Target, a bacterial TNase-like domain-containing protein: MSYKYEYTNCKVKKIVDGDTIDIDIDLGFDCWLHNQRIRLAGIDTPESRTRNIDEKALGLAAKRRLKEVCKGTIKLVSHGRDKYGRILGTIFTPEGTDICFLLIEEGHAVEYHGGTKKIWA

Starting binder, an 87-residue minibinder: QYIQDGNIFMDRDGGDFDIYYRDLNGKPQHVSILPFEGVKTLEDMAKFIKENAKLSLAEQRAVLIDYGFEEDEDEYKALLVIFKLLQ

Backbone model:
């Protein structure tokens, strides 16, 4: 079995960057994991915290877009942890929209599975 | 690895800078900051904090905005407190 668990009741706490969020995860039985940092699976977005003016603008745009679509309640599909120990996950709106795919489709993100990152600007 | 100023401890376990400090009211606080341009090691972050703590508040705000921190973010607010603690 691939490492894939679904958590349908997650509360968005913070958009950290265009590919990183903090959430509270409902485990059931009145048990929650609070303030869990999620790296969005399979994507890379431009760096928002940079003095490269063009990349910063792209990164802040990606972050702003994520803030617009990723709020309130979301579904997390966990793919385990990455080599840095972060939770690697795909996230969905309650309506079923794959937010990771949406960011790629809108040009805010590129597919990424490790290796050399895109040079955005 | 850390800034030793009595009230500030910084560590990097995994991908983020974890900074533990007591705010201006003495309340313990924690902030987790992703590495950013030019600030990739604990030494980089310690230098960033030390150098910017010498600036005026207006200059500190301008530097953080220039780096892409947003004024409503926990990291922005936390860094301004940390700069103040080192003055």
């Amino acid at each position: 079995m691939s490492y894939k668990y679904e958590y349908t009741n997650c509360k968005v706490k913070k958009i950290v960057d265009g590919d990183t969020i903090d959430i509270d995860i409902d485990l059931g039985f009145d048990c929650w994991l609070h303030n869990q940092r999620i790296r969005l699976a399979g994507i890379d977005t431009p760096e928002s915290r940079t003095r490269n003016i063009d990349e910063k603008a792209l990164g802040l745009a990606a972050k702003r877009r994520l803030k617009e679509v990723c709020k309130g309640t979301i579904k997390l599909v966990s793919h385990g942890r990455d080599k840095y120990g972060r939770i690697l996950g795909t996230i969905f709106t309650p309506e079923g929209t794959d937010i990771c795919f949406l960011l790629i489709e809108e040009g805010h993100a590129v597919e990424y599975h490790g290796g050399t990152k895109k040079i955005w600007a | 690895q850390y800034i030793q100023d009595g009230n500030i401890f910084m560590d990097r376990d995994g991908g983020d800078f974890d900074i533990y400090y007591r705010d201006l009211n003495g309340k313990p606080q924690h902030v987790s900051i992703l590495p950013f341009e030019g600030v990739k090691t604990l030494e980089d972050m310690a230098k960033f904090i030390k150098e910017n703590a010498k600036l005026s508040l207006a200059e500190q705000r301008a530097v953080l905005i220039d780096y892409g921190f947003e004024e409503d973010e926990d990291e922005y607010k936390a860094l301004l407190v940390i700069f103040k603690l080192l003055q």

The site on the target is rich in positive charge. A loop from Glu47 to Asn52 presents Arg49, Thr50 and Arg51, and a helical stretch supplies Lys56, Leu60, Lys63 and Lys67. Strands contribute Lys14, Val16, Asp17, Thr20 and Arg37, along with Arg81, Gly85 and Arg86 near the loop residue Tyr84.

All structures and binding effects described here come from computation, and none has been measured in the laboratory. Each variant is built on and compared with the incumbent, the best design up to that point. Changes always refer to binder residues.

## Variant 1: G14N/E37D

Both changes fall in binder loops. Gly14 only grazes target Tyr84, while Glu37 lies against target Thr50 and Arg51 and hydrogen bonds along the Arg49 to Arg51 stretch.

Predicted binding is stronger, and this variant becomes the incumbent. Asn14 still just brushes Tyr84. Asp37 keeps the hydrogen bonds but no longer packs against Arg51. The shorter acid may hold the same bonds with less flexibility to lose, though the gain cannot be assigned to either change alone.

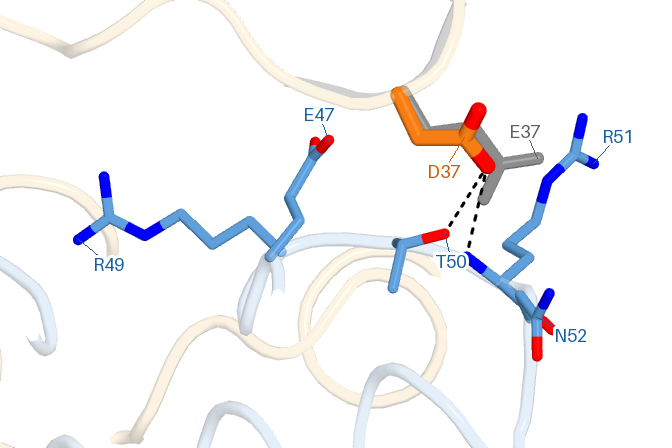
E37D beside target Arg49, Thr50 and Arg51, with the old side chain gray, the new one orange and target residues blue. Dashes in these pictures mark polar contacts in a single prediction; some don't hold up in repeat predictions, and the text doesn't count them.

## Variant 2: G15W/E70Y

Binder Gly15, in a loop, has only glancing contact with target Tyr84. Glu70, in another loop, rests on target Leu60 and forms salt bridges with Lys63 and Lys67.

The pair is expected to hurt badly. Trp15 packs against target Arg37, Gly85 and Arg86, and Tyr70 against Leu60 and Lys63, but position 70 loses its salt bridges. Binder Asp37 and Tyr67 also lose hydrogen bonds to target Thr50. The added bulk probably fails to repay the lost charge pairing and may shift the binder.

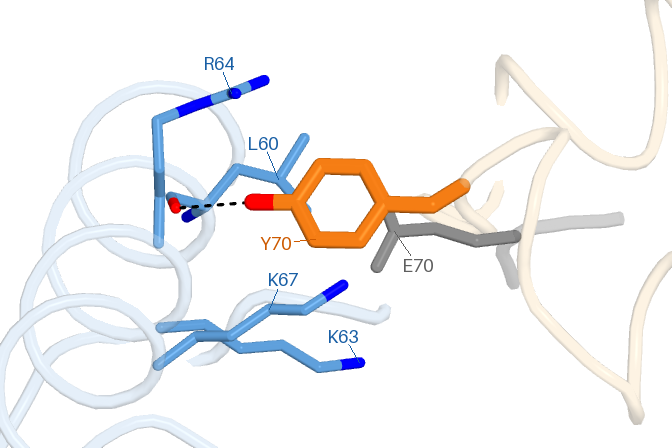
E70Y with target Leu60, Lys63, Arg64 and Lys67.

## Variant 3: F36E/D37G

These neighbors in a binder loop face the target's Arg49 loop. Phe36 packs against Arg49, and Asp37 hydrogen bonds with Arg49, Thr50 and Arg51.

Predicted binding is much weaker. No reliable bound arrangement emerges, so the new contacts are unknown. Losing the ring that lies on the arginine while adding a flexible glycine could plausibly loosen the whole loop.

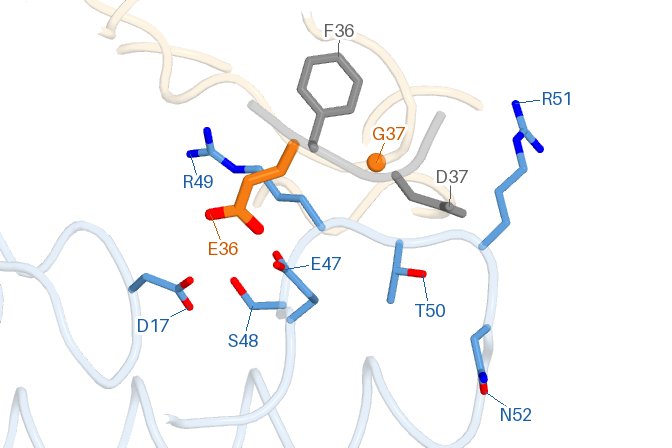
F36E and D37G with the target loop from Glu47 to Asn52.

## Variant 4: L34D/D37Y

Binder Leu34, in the same loop, sits on target Val16 and Thr20. Asp37 hydrogen bonds to the side of the target loop running from Arg49 to Arg51.

Together the changes are predicted to be very harmful. Asp34 gains a salt bridge with target Lys14 and still touches Val16, but leaves Thr20. Tyr37 keeps the backbone pairing with Arg49 and loses the hydrogen bonds to Thr50 and Arg51. A likely problem is the mismatch of a charge on a nonpolar patch and a large ring where a small acceptor fits.

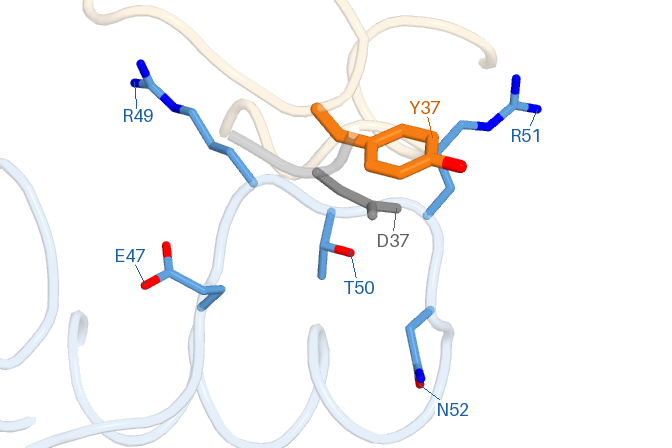
D37Y with target Arg49, Thr50 and Arg51.

## Variant 5: Y67V

Tyr67, in the binder's second helix, packs against and hydrogen bonds to target Arg51, and its backbone pairs with that of Thr50.

This single change makes predicted binding far weaker. Val67 retains the backbone bond and touches Arg49, but the Arg51 contacts vanish, and binder Glu75 stops packing on Arg49. Valine has neither the reach nor the hydroxyl of tyrosine, which suggests that the side chain's hold on Arg51 matters greatly.

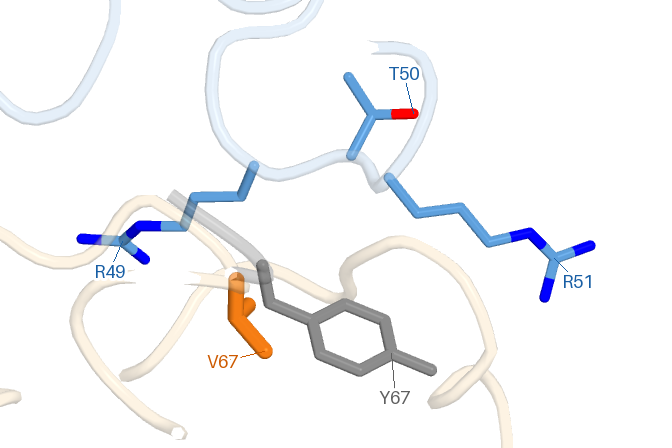
Y67V with target Arg49, Thr50 and Arg51.

## Variant 6: E70Q/E73Q

Both binder glutamates lie in the loop after the second helix. Glu70 pairs with target Lys63 and Lys67 and touches Leu60, and Glu73 pairs with Arg49 and Lys63.

Swapping them for amides is expected to hurt severely, and the binder can no longer be placed with confidence. Glutamine is nearly the same shape as glutamate but is neutral, so lost attraction to this basic surface is the likely cause. The share of each position is unknown.

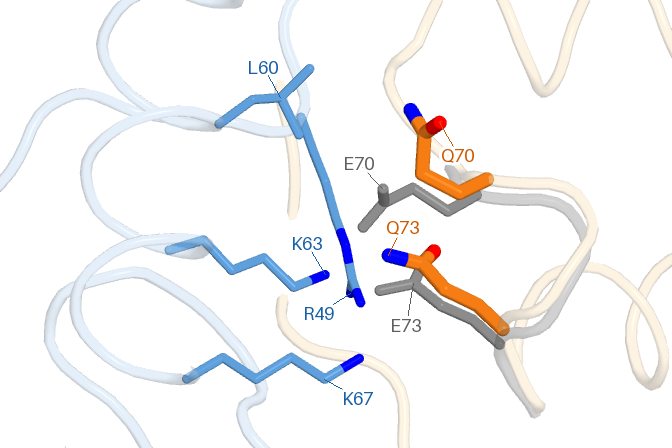
E70Q and E73Q with target Arg49, Leu60, Lys63 and Lys67.

## Variant 7: S32Y/E73Y

Ser32, on the binder's fourth strand, hydrogen bonds to target Arg37. Binder Glu73 bridges target Arg49 and Lys63.

The result is much weaker predicted binding. Tyr32 makes only slight contact with Arg37. Tyr73 lies against target Lys14, Ile15 and Lys63 and hydrogen bonds to the Ile15 backbone, but has no charge to pair. The new packing seems a poor substitute for the polar contacts given up.

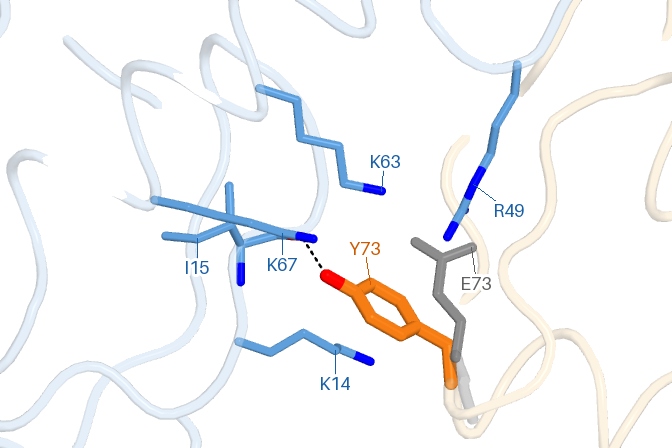
E73Y with target Lys14, Ile15, Arg49, Lys63 and Lys67.

## Variant 8: F69Y/E75Y

Binder loop residue Phe69 packs against target Arg49. Glu75, in the third helix, also rests on Arg49 and forms salt bridges with it and with target Lys14.

These changes are predicted to be harmful. Tyr69 stays on Arg49, whereas Tyr75 contacts target Val16 and Arg37 instead of its old partners. Binder Glu70 also loses its bridge to target Lys67. The missing charge at 75 is the more obvious suspect, although the extra hydroxyl at 69 may contribute.

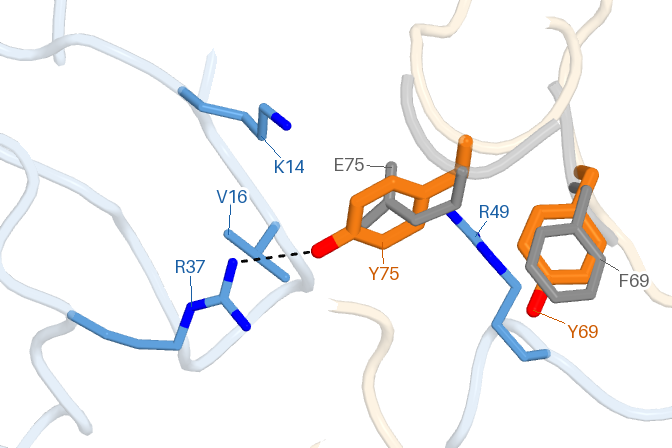
F69Y and E75Y with target Lys14, Val16, Arg37 and Arg49.

## Variant 9: L34R/D37P

Binder Leu34 covers target Val16 and Thr20, and Asp37 hydrogen bonds with target Arg49, Thr50 and Arg51.

Predicted binding is far weaker. Arg34 finds salt bridges with target Asp17 and Glu47, but brings its positive charge close to Arg49. Pro37 merely packs against Arg49, with the hydrogen bonds gone, as fits a residue lacking both a backbone NH and a polar side chain. Either effect could outweigh the new bridges.

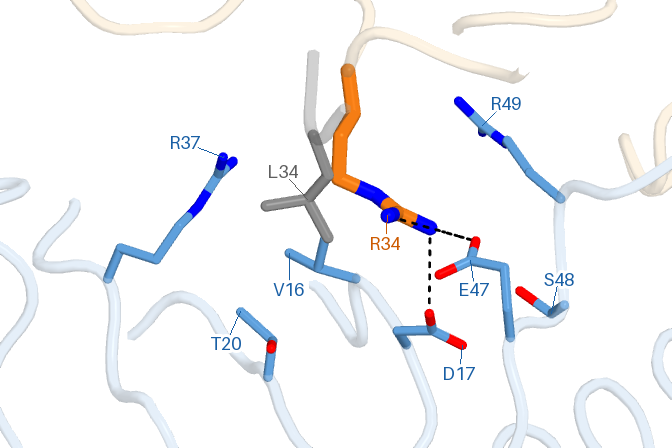
L34R with target Val16, Asp17, Thr20, Glu47 and Arg49.

## Variant 10: F69I/E70H

Binder Phe69 lies against target Arg49. Next to it, Glu70 touches target Leu60 and pairs with Lys63 and Lys67.

The combination is expected to hurt a great deal, and the modelled complex is too uncertain to read contacts from. Isoleucine offers the arginine no flat aromatic face, and histidine offers the lysines no negative charge. Either loss might be responsible.

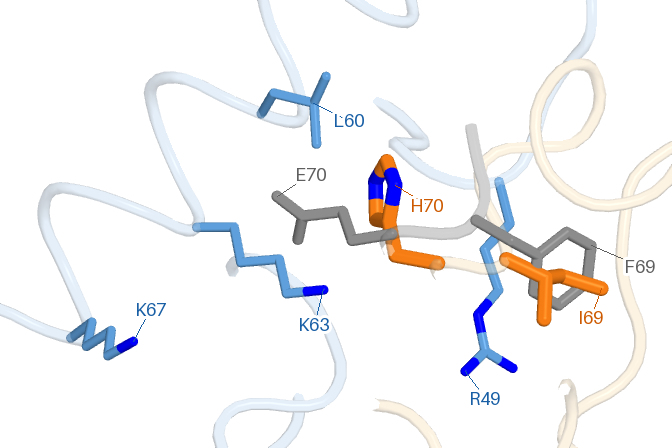
F69I and E70H with target Arg49, Leu60, Lys63 and Lys67.

## Variant 11: F69W/D74W

Binder Phe69 packs on target Arg49, while Asp74, in the third helix, is only just in contact with target Lys14.

With both tryptophans, predicted binding is much weaker. Trp69 still meets Arg49, and Trp74 makes no lasting contact. Binder Glu70 loses its bridges to target Lys63 and Lys67, and binder Asp37 its bond to the Arg51 backbone. The extra bulk may push neighboring residues out of position.

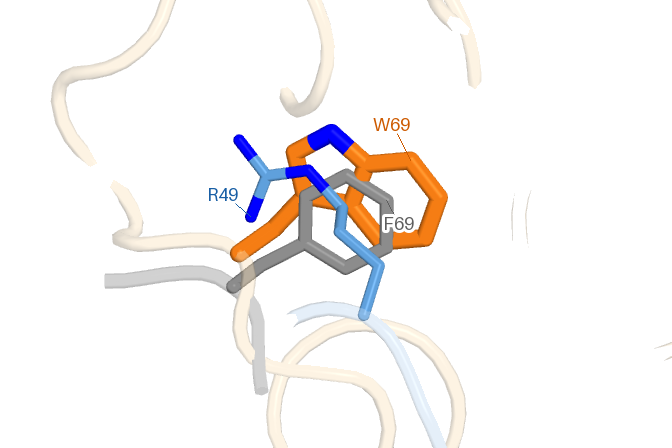
F69W with target Arg49.

## Variant 12: D74W

Here binder Asp74, which skims target Lys14, is changed alone.

The change is predicted to be harmful, though less so than when paired with F69W, implying that Trp69 adds a cost of its own. Trp74 again has no stable target partner. The contacts explain little, but removing an acid near Lys14 may reduce electrostatic attraction.

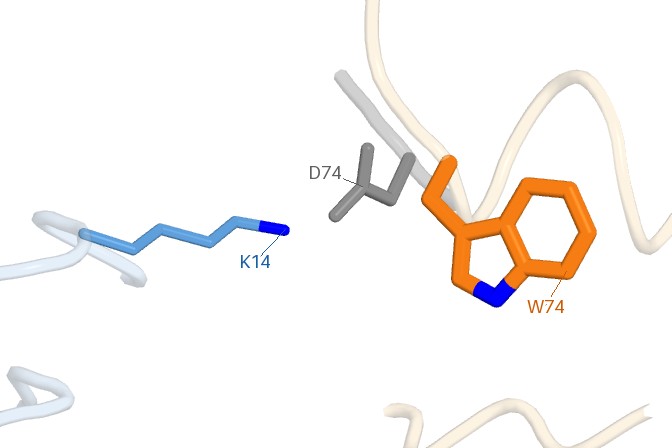
D74W with target Lys14.

## Variant 13: D13N

Asp13, on the binder's second strand, has marginal contact with target Tyr84.

Predicted binding is essentially unchanged, and the incumbent stays. Asn13 has no persistent contact with the target. This acid has no basic partner, which may be why its charge is dispensable.

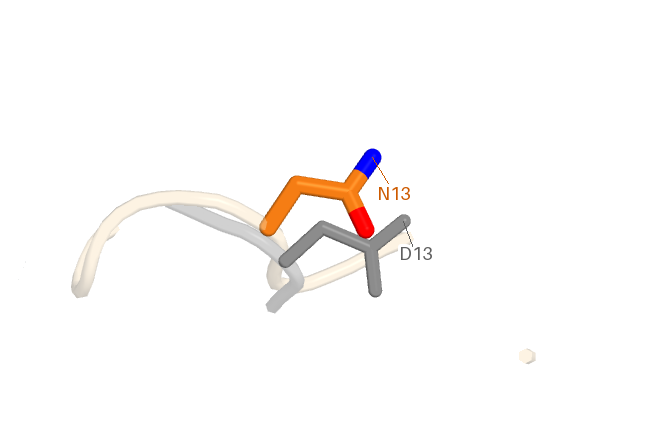
D13N, with no target residue close enough to draw.

## Variant 14: E73D

Binder Glu73 forms salt bridges from its loop to target Arg49 and Lys63.

Shortening it is expected to help, and this variant takes over as the incumbent. Asp73 keeps those bridges, and neighboring binder Asp72 gains one with target Lys67. The shorter side chain may let this acidic loop settle closer to the lysines while preserving the charge that glutamine and tyrosine lack.

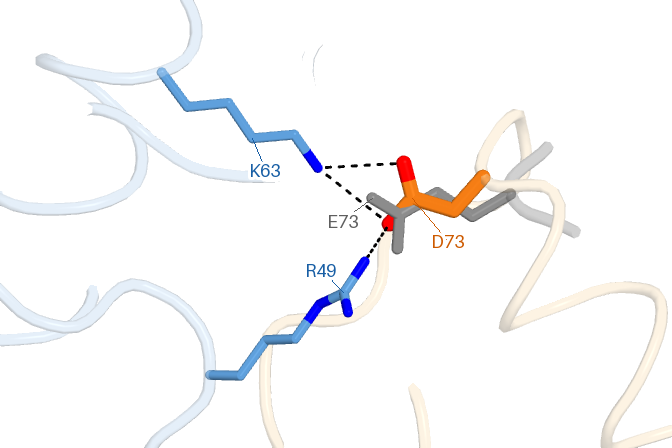
E73D with target Arg49 and Lys63.

## Variant 15: F36D/G68W

Binder Phe36 rests on target Arg49. Gly68, in the loop just after the second helix, lightly touches target Ser48, Arg49, Lys56 and Leu60.

This pair is predicted to be highly harmful, and no dependable binding position is found. Tryptophan probably has too little room in a spot so closely surrounded. As with F36E, the ring on Arg49 is also lost, but neither acid at 36 is tested alone.

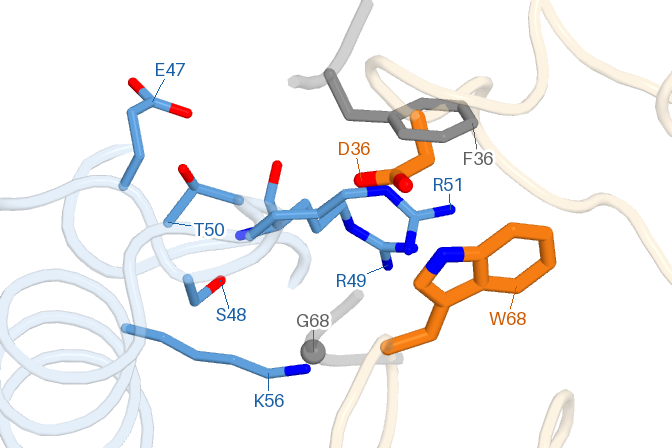
F36D and G68W with target Glu47 through Arg51 and Lys56.

## Variant 16: D16Q/D73Q

Asp16, on the binder's third strand, forms a salt bridge with target Arg37. Binder Asp73 does the same with target Arg49 and Lys63.

Predicted binding comes out far weaker. Gln16 and Gln73 make only hydrogen bonds, to Arg37 and Arg49 respectively. Binder Asp66 gains a bridge to target Arg51, but binder Asp37 and Tyr67 lose polar contacts with it. Neutral hydrogen bonds appear unable to replace charge pairing here.

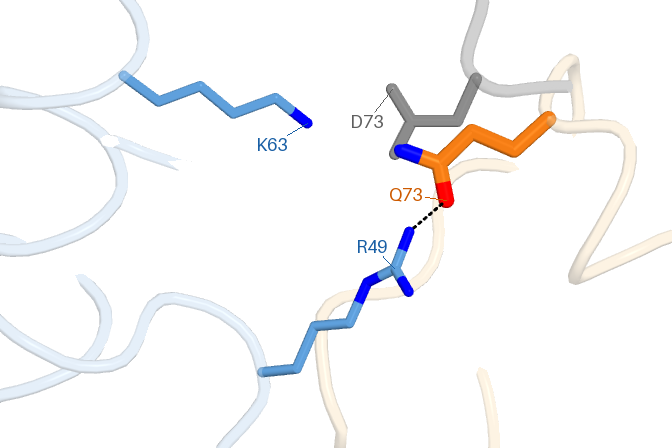
D73Q with target Arg49 and Lys63.

## Variant 17: D5I/D13K

Binder Asp5 and Asp13 sit on the first and second strands, and neither has a steady target contact in the incumbent.

The changes are expected to help, and they are kept. Ile5 and Lys13 also stay clear of the target, although binder Asn14 now packs against target Gly85. Direct contacts do not explain the gain. An effect on the binder's own fold is possible, and the two changes cannot be separated.

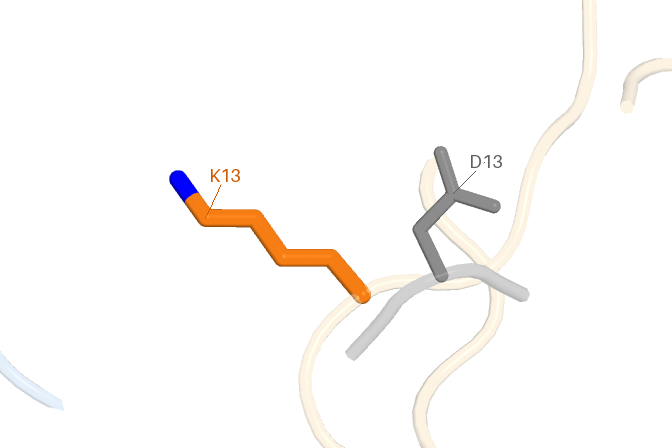
D13K, with no target residue near enough to be shown.

## The resulting design

The best design overall carries D5I/D13K/G14N/E37D/E73D. Its predicted binding is much stronger than that of the starting binder, and its interface is modelled with confidence.

Final binder: QYIQIGNIFMDRKNGDFDIYYRDLNGKPQHVSILPFDGVKTLEDMAKFIKENAKLSLAEQRAVLIDYGFEEDDDEYKALLVIFKLLQ

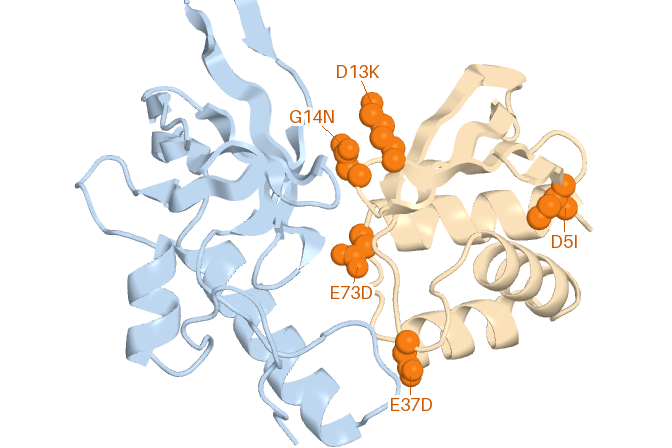
The whole final complex, with the target pale blue, the binder pale orange and side chains that differ from the start as orange spheres.

## What this target wants

The predictions favor acids placed against the target's basic residues. Binder Glu70, Asp72 and Asp73 face the patch formed by target Lys63, Lys67 and Arg49. Binder Asp74 and Glu75 meet target Lys14, with Glu75 also reaching Arg49, while binder Asp16 pairs with target Arg37 and Asp66 with Lys56. Aspartate is preferred to glutamate at 73, and possibly at 37, where it bonds along the target's Arg49 loop.

Aromatic residues complete the grip on that loop, with binder Phe36 and Phe69 on target Arg49 and binder Tyr67 on Arg51. The modelled interface also suits a nonpolar Leu34 over target Val16 and Thr20, a small polar Ser32 beside target Arg37, and glycine at 68. Binder positions 5 and 13 lie outside the interface and need not be acidic.

The predictions argue against neutralizing the paired acids, replacing Tyr67 with a small aliphatic residue, putting a charge at 34 or 36, and adding bulky rings at the expense of polar contacts. The evidence is most direct at 67, 73 and 74, where interface changes are tested singly. Elsewhere it rests on paired changes and modelled contacts.